# Designing a nanobody against a DUF3006 domain-containing protein from Bacillota

Target sequence: MESMKQLVIDRLDGKYAICTDSDQKFYAIELPEVPQGAKAGSVLRITDEGELQLDVEATQRRQQGPQGKRGGQKR

Starting nanobody, numbered sequentially along the chain: QVQLQESGGGLVQAGGSLRLSCAASGSISDYYLMTWYRQAPGKQREWVATMDRDGSTNYASSVEGRFTLSRDNAKNTVYLQMNSLKPEDTAVYYCNLLNSIDEYWGQGTQVTVSS

This is the structural model for those sequences.
């Protein structure tokens, strides 16, 4: 069973989406493999079959700024 | 730790040519994208051209047919040949090297195209 993995699109460079994972590793993904509607800041997940899907909920959480919307800081 | 050193920029008349070089200080692994970006004053950085590890190239539409990437693996150097230059090509050009661990940037080299 593969672990679920998320990629964040840093930028779109012509035929590539430059992405990072949670370990700050870089991935260059050719645009045909990038889900429709994805742009810089979009979160992608990798399916068990190795395909990329737009993670709409995670993308929305990043766009809404969960850290910026939390209010007071516990730490 | 890879360091990138760009060279070859300068002042050139419209219609002229320049060749930019990007020399890497260390060995390049089999898994690198080598990219040129440019940034004109007051504008966002824009993608210009990329070479993948297999040597395949792709270009922004604004430069395709005029700019050509090449490399010399023995010297760990990538070249950007810029022909038929236009005033719109005026910018600082940055070399970028990407592997699965890190991203490296050069300091940039100024290209100025006058009419």
């Amino acid at each position: 069973m593969e672990s679920m993995k998320q990629l964040v699109i840093d930028r779109l460079d012509g035929k590539y989406a430059i992405c990072t994972d949670s370990d700050q590793k870089f991935y260059a993904i050719e645009l045909p493999e990038v889900p429709q509607g994805a742009k810089a800041g979009s979160v992608l997940r990798i399916t068990d079959e190795g395909e990329l899907q737009l993670d709409v909920e995670a993308t929305q959480r990043r766009q809404q700024g969960p850290q910026g919307k939390r209010g007071g800081q516990k730490r | 730790q890879v360091q990138l050193q760009e060279s070859g920029g300068g002042l050139v008349q419209a219609g002229g040519s320049l060749r930019l070089s990007c020399a890497a200080s260390g060995s390049i692994s089999d898994y690198y994208l080598m990219t040129w970006y440019r940034q004109a004053p007051g504008k966002q950085r824009e993608w210009v051209a990329t070479m993948d590890r297999d040597g395949s190239t792709n270009y922004a539409s604004s430069v395709e047919g005029r700019f050509t990437l090449s490399r010399d693996n023995a010297k760990n150097t990538v070249y950007l040949q810029m022909n038929s230059l236009k005033p719109e090509d005026t910018a600082v050009y940055y070399c970028n090297l990407l592997n699965s661990i890190d991203e490296y940037w050069g300091q940039g080299t100024q290209v100025t195209v006058s009419s």

All structures and outcomes here are computed predictions, with no measured affinities behind them.

## Variant 1

How does the starting nanobody fare with N96E+N99T+S100Y+D102T in CDR3?

It comes out behind in the prediction and has no reliable pose. Binder S100 had a backbone hydrogen bond with target F26, while the other three only grazed target R11 or F26. Tyrosine can make the same backbone bond, so the loop's shape may be what suffers. The start remains the running best.

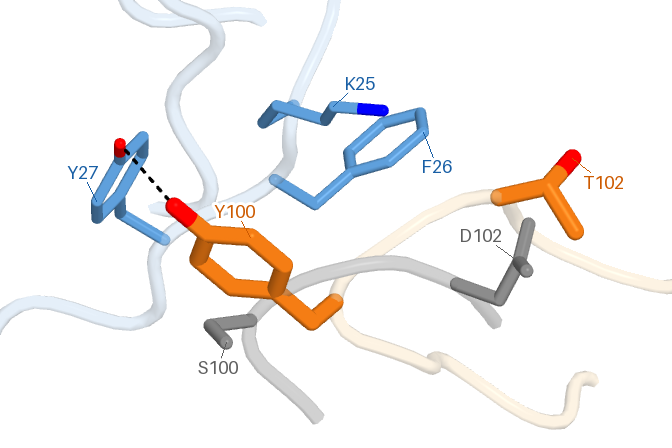
S100Y and D102T near target K25, F26 and Y27, with old side chains gray, new ones orange and target residues blue. Each close-up shows one of several predicted models, with close polar atoms joined by dashes; the description keeps to bonds found in a majority of the models.

## Variant 2

What does L98M+S100Y+D102L+E103Q do to CDR3?

The prediction puts it far behind, with its placement uncertain. Binder L98 rested against target I18 and F26, and binder E103 formed a salt bridge with target R11. Glutamine cannot supply that charge, a plausible cost among four simultaneous changes.

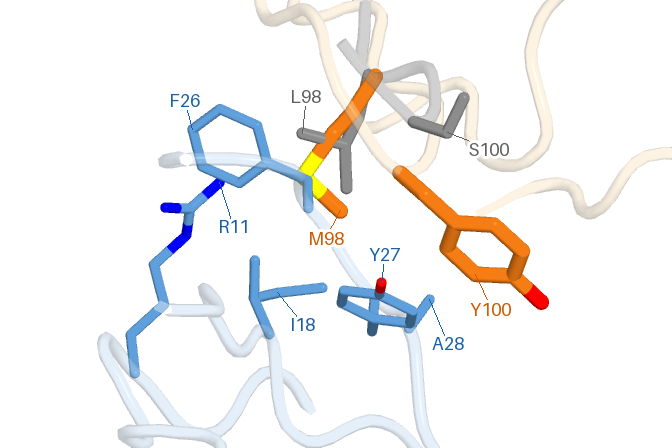
S100Y and L98M overlaid on the earlier pose, with target R11, I18, F26 and A28.

## Variant 3

What follows from L33Y+D52W+N58L+S100P, spread across all three CDRs?

This variant comes out far behind, and no dependable pose is found. Binder L33 and D52 both bordered target Y16, where two larger rings may crowd. Proline also lacks a backbone NH, which could disturb the bond from binder position 100 to target F26.

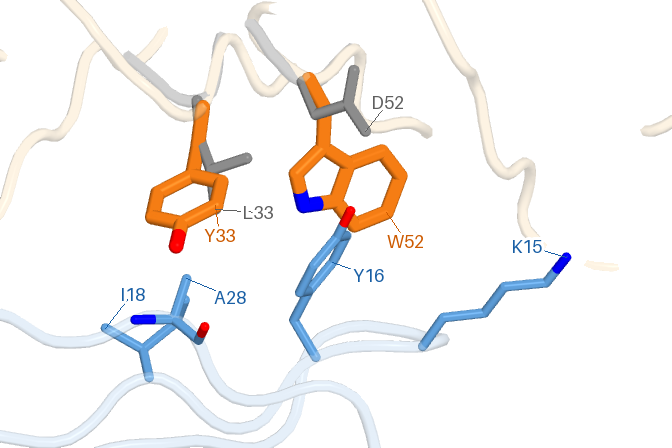
L33Y and D52W overlaid on the earlier pose, with target K15, Y16, I18 and A28.

## Variant 4

Where does N58H+S100G+D102I+E103N land?

It lands far behind in the prediction, without a settled pose. Binder N58 lay against target K15, and the other three bordered target F26. Neutral asparagine cannot keep the salt bridge from binder E103 to target R11, though that loss is not tested alone.

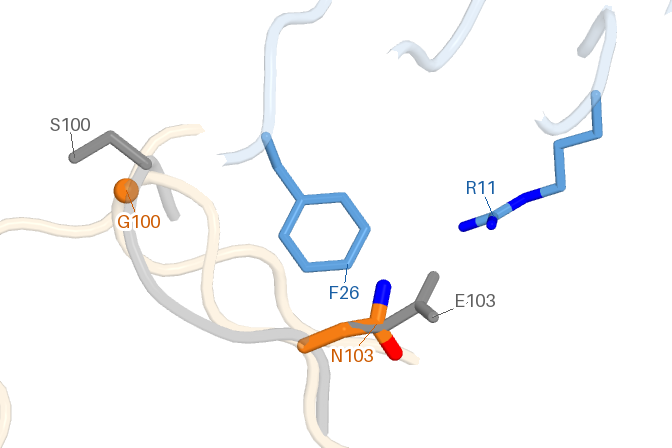
E103N and S100G overlaid on the earlier pose, with target R11 and F26.

## Variant 5

How does L98F+I101L, which keeps both CDR3 positions hydrophobic, compare?

It comes out far behind, and the model cannot place it reliably. Binder I101 only brushed target F26, whereas binder L98 nestled against target I18 and F26. A rigid ring may fit that patch less well than leucine.

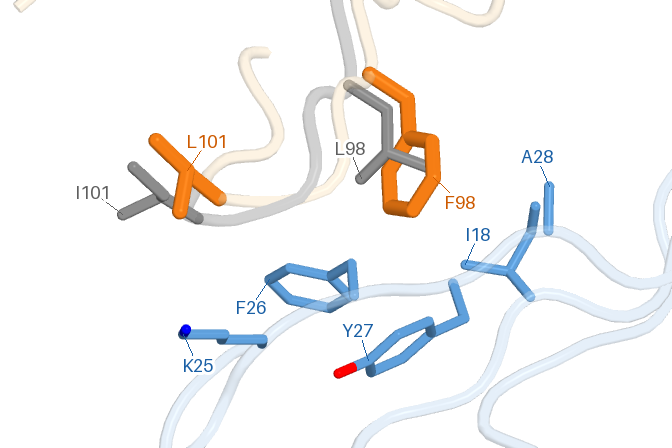
L98F and I101L near target I18, K25, F26 and A28.

## Variant 6

What happens with L33F+T50S+L98N+I101T?

The variant falls far behind in the prediction, its pose unresolved. Binder L33 and T50 lay against target Y16; one grows and the other shrinks. Polar asparagine at binder position 98 probably suits the greasy target I18 and F26 poorly.

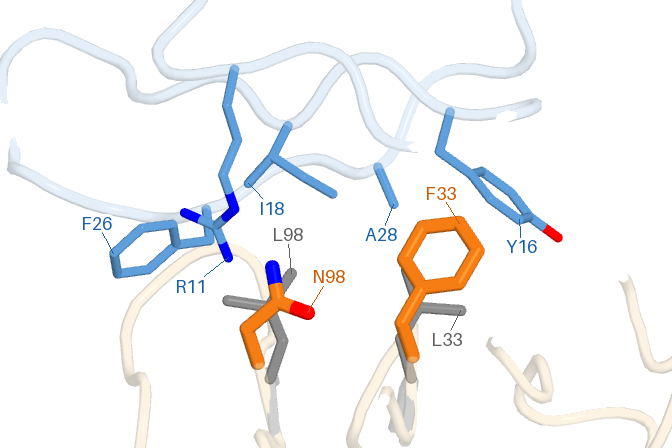
L33F and L98N overlaid on the earlier pose, with target Y16, I18, F26 and A28.

## Variant 7

What is the effect of D102N+E103F in CDR3?

This pair comes out far behind, with no trustworthy pose. Binder D102 scarcely reached target F26, so the likelier loss is binder E103. Phenylalanine might still lean on target F26 but cannot form a salt bridge with target R11.

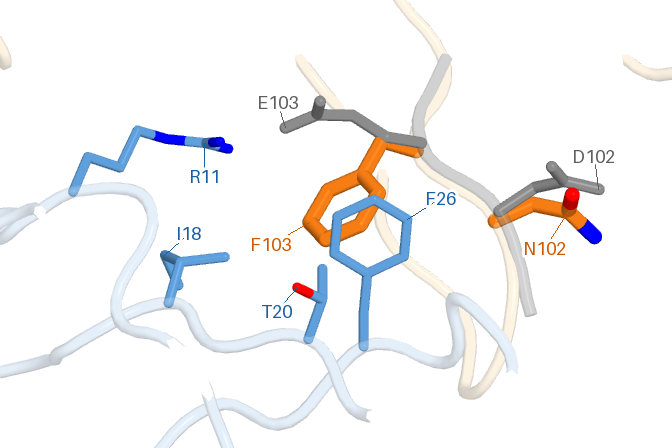
E103F and D102N overlaid on the earlier pose, with target R11, I18, T20 and F26.

## Variant 8

How does D52L+E103Q perform?

The prediction leaves it far behind and cannot settle its position. Binder D52 only skimmed target Y16. Glutamine at binder position 103 keeps glutamate's shape, which suggests that the charge facing target R11 matters, although D52L may contribute.

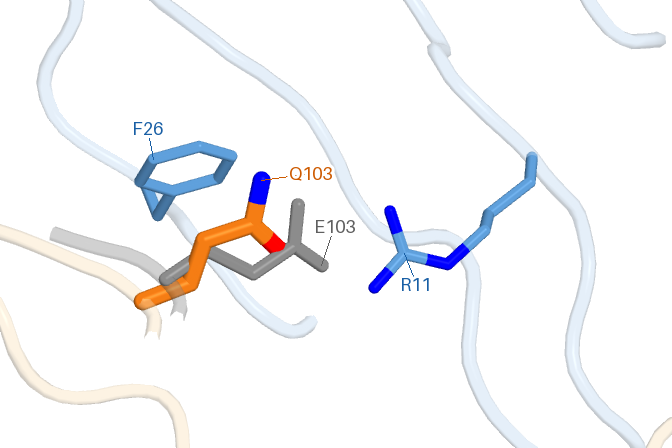
E103Q overlaid on the earlier pose, with target R11 and F26.

## Variant 9

What comes of L33P+N58D+N99T+S100G?

It comes out far behind, lacking a reliable pose. Proline shortens the binder side chain that covered target Y16 and A28, and it constrains CDR1. Aspartate at binder position 58 could suit the positive target K15, but any benefit is hidden here.

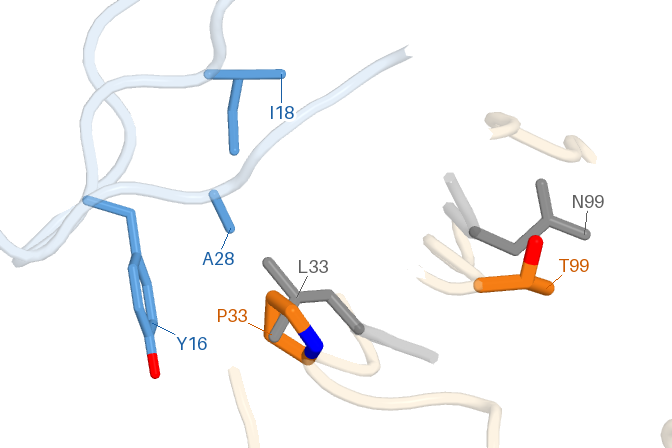
L33P and N99T near target Y16, I18 and A28.

## Variant 10

Where does L33F+E103M stand?

It stands far behind in the prediction, with its placement in doubt. Methionine gives up the binder's salt bridge to target R11, and phenylalanine adds bulk where leucine met target Y16 and A28. Either could be responsible.

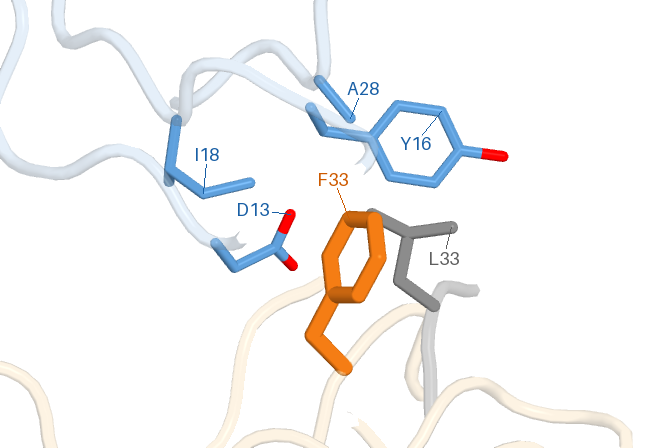
L33F near target D13, Y16, I18 and A28.

## Variant 11

How does D52K+N58K+L98Q+D102E fare?

The variant comes out far behind and finds no convincing pose. Two new CDR2 lysines may be repelled by target K15, which binder N58 touched. Glutamine also brings a polar group to the leucine's place beside target I18 and F26.

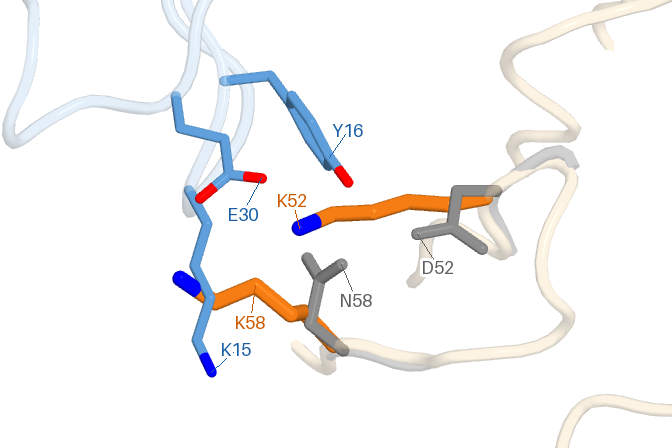
D52K and N58K overlaid on the earlier pose, with target K15, Y16 and E30.

## Variant 12

What does S56D+I101G do?

It comes out ahead in the prediction and becomes the running best, so both substitutions carry forward. Binder position 56, in CDR2, has no lasting contact before or after. In CDR3, isoleucine only grazed target F26, but glycine forms a backbone hydrogen bond with it, and binder D102 gains a salt bridge with target K25. Glycine's flexibility may let the loop settle against this strand, although I101G is not tested alone.

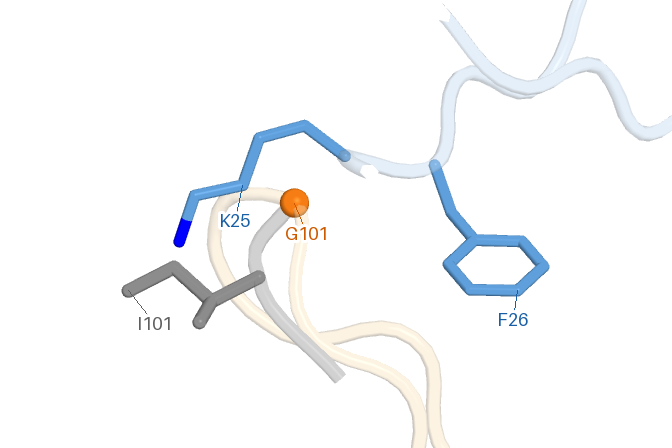
I101G near target K25 and F26.

## Variant 13

How does L98I+G101K compare with the running best?

It comes out far behind in the prediction. Isoleucine at binder position 98 still meets target I18 and F26. Lysine at 101 loses the backbone bond to target F26 and merely brushes target Q24, making it the likelier cause.

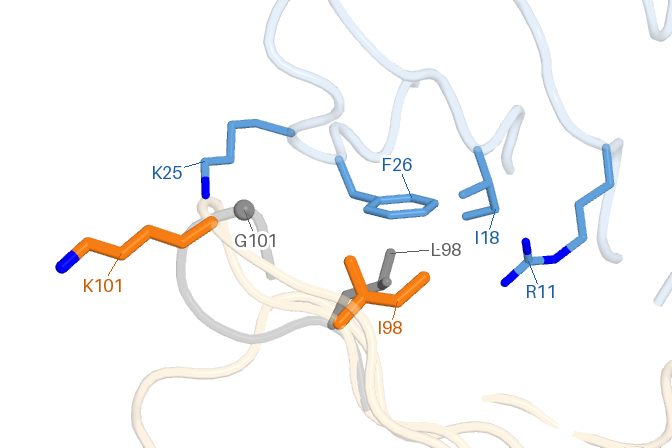
L98I and G101K near target R11, I18, K25 and F26.

## Variant 14

What results from T50I+R53S+N58D+S100D?

The prediction puts this variant ahead, and it becomes the running best with all four substitutions. Binder I50 touches target D13 as well as Y16, which threonine already reached. Binder D58 forms a hydrogen bond with the backbone of target K15, where asparagine simply rested against that residue. Binder positions 53 and 100 make no persistent contact before or after, since position 101 now holds the backbone bond to target F26. The new CDR2 contacts plausibly help, but the credit cannot be divided.

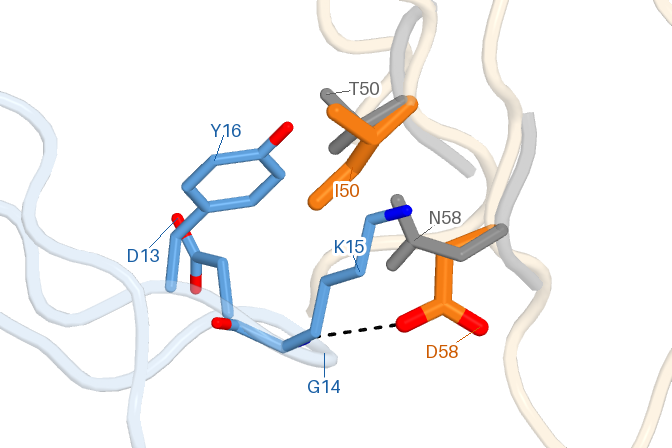
N58D and T50I near target D13, G14, K15 and Y16.

## Variant 15

What happens with I50L+D58W+L98V+E103K?

It comes out far behind, with no dependable pose. Lysine at binder position 103 offers a like charge to target R11, and tryptophan replaces the aspartate bonded to target K15. Valine may also fall short of target I18 and F26.

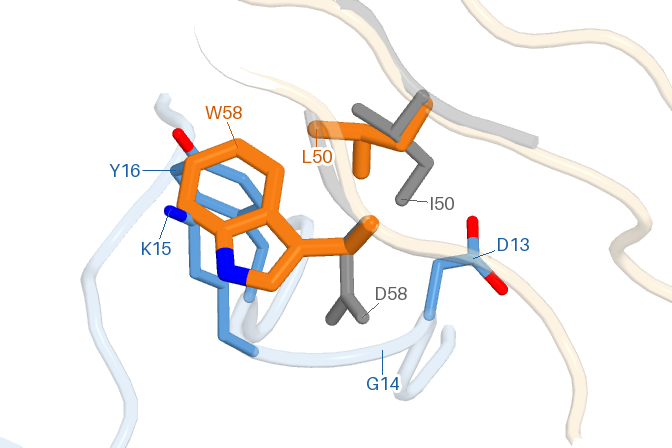
D58W and I50L overlaid on the earlier pose, with target D13, G14, K15 and Y16.

## Variant 16

Where does I50S+G101E land?

This pair ends far behind in the prediction. Serine at binder position 50 loses contact with target D13 and Y16. Glutamate at 101 only grazes target Q24 and F26, and both the backbone bond and the bridge from binder D102 to target K25 disappear. The loop's fit seems to depend on glycine.

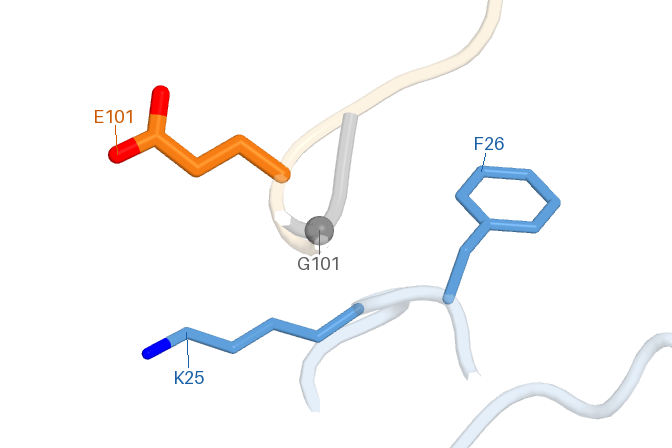
G101E near target K25 and F26.

## Variant 17

What is the effect of Y31R+I50T?

It comes out about level in the prediction, and variant 14 stays the running best. Binder position 31, in CDR1, has no lasting contact with either side chain. Threonine at 50 keeps target Y16 but lets go of target D13, so that extra contact appears to count for little.

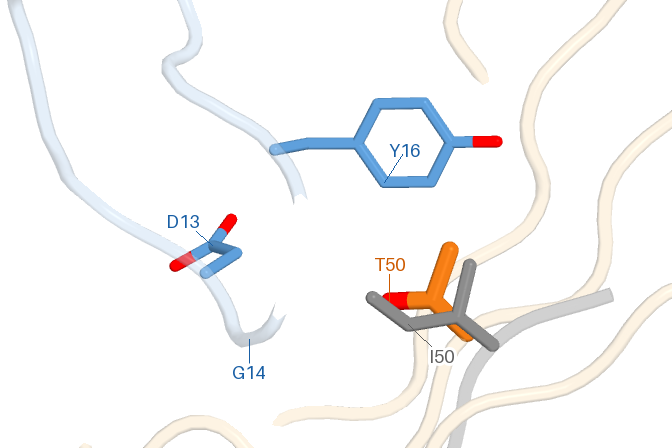
I50T near target D13, G14 and Y16.

## Variant 18

How does D56R+D58E+G101S+D102W perform?

It comes out far behind, and its pose is uncertain. Tryptophan cannot keep the binder's salt bridge to target K25, and serine may restrict the backbone beside target F26. In CDR2, arginine brings positive charge near target K15, while glutamate may overreach aspartate's hydrogen bond there.

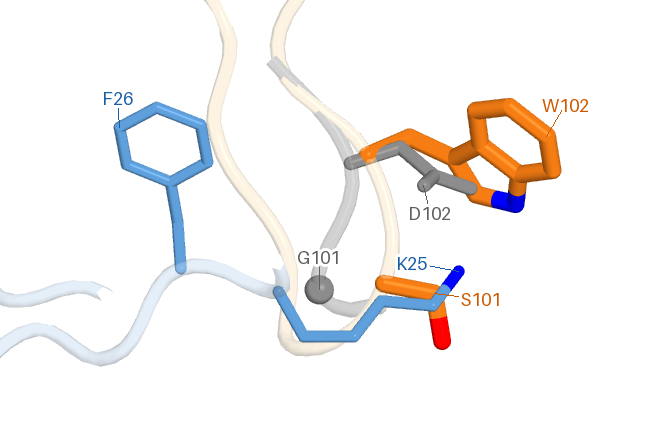
D102W and G101S overlaid on the earlier pose, with target K25 and F26.

## Variant 19

What does D52E+D58Y do to CDR2?

The prediction places it far behind, without a reliable pose. In the running best, binder D52 forms a hydrogen bond with target Y16, and binder D58 with the backbone of target K15. Both replacements are longer and may not fit those bonds.

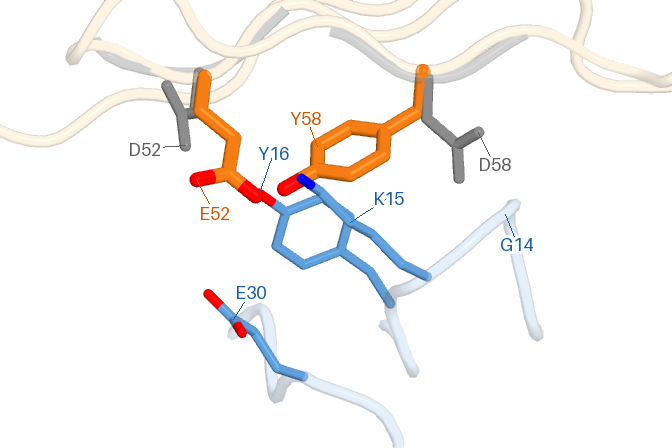
D58Y and D52E overlaid on the earlier pose, with target G14, K15, Y16 and E30.

## What the predictions favor

Variant 14 is the best overall, carrying T50I+R53S+S56D+N58D+S100D+I101G. It comes out far ahead of the start in the prediction, and its interface is modelled with moderate confidence.

Final sequence: QVQLQESGGGLVQAGGSLRLSCAASGSISDYYLMTWYRQAPGKQREWVAIMDSDGDTDYASSVEGRFTLSRDNAKNTVYLQMNSLKPEDTAVYYCNLLNDGDEYWGQGTQVTVSS

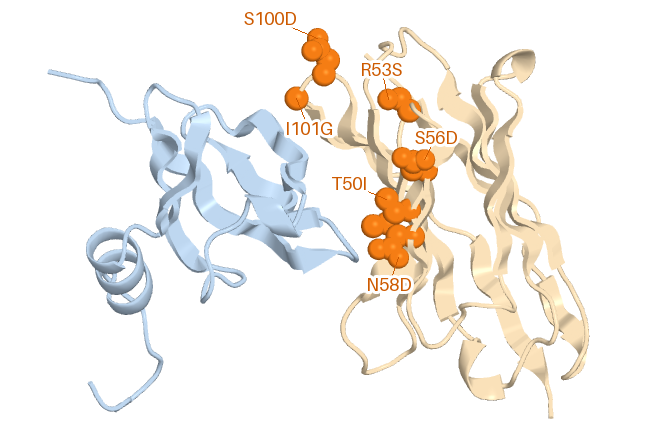
The whole final complex, with the target pale blue, the binder pale orange and side chains that differ from the start as orange spheres.

In CDR3, the predictions favor leucine at binder position 98 against target I18 and F26, and glycine at 101 for the backbone bond to target F26. Acidic binder residues D102 and E103 pair with target K25 and R11, respectively.

Around target Y16, they favor binder L33, a short hydrogen-bonding D52, and isoleucine or threonine at 50, with binder D58 holding the backbone of target K15. In the binder's framework, which is never varied, Y37 forms hydrogen bonds with target R11 and D13, and W47 lies against target D13 and G14.

Because the substitutions all come in groups, the cautions are inferences. The predictions argue against removing the charge at binder position 103, adding a side chain at 101, placing rings at 33, 52, 58 or 98, making 98 polar, or bringing positive charge toward target R11 and K15.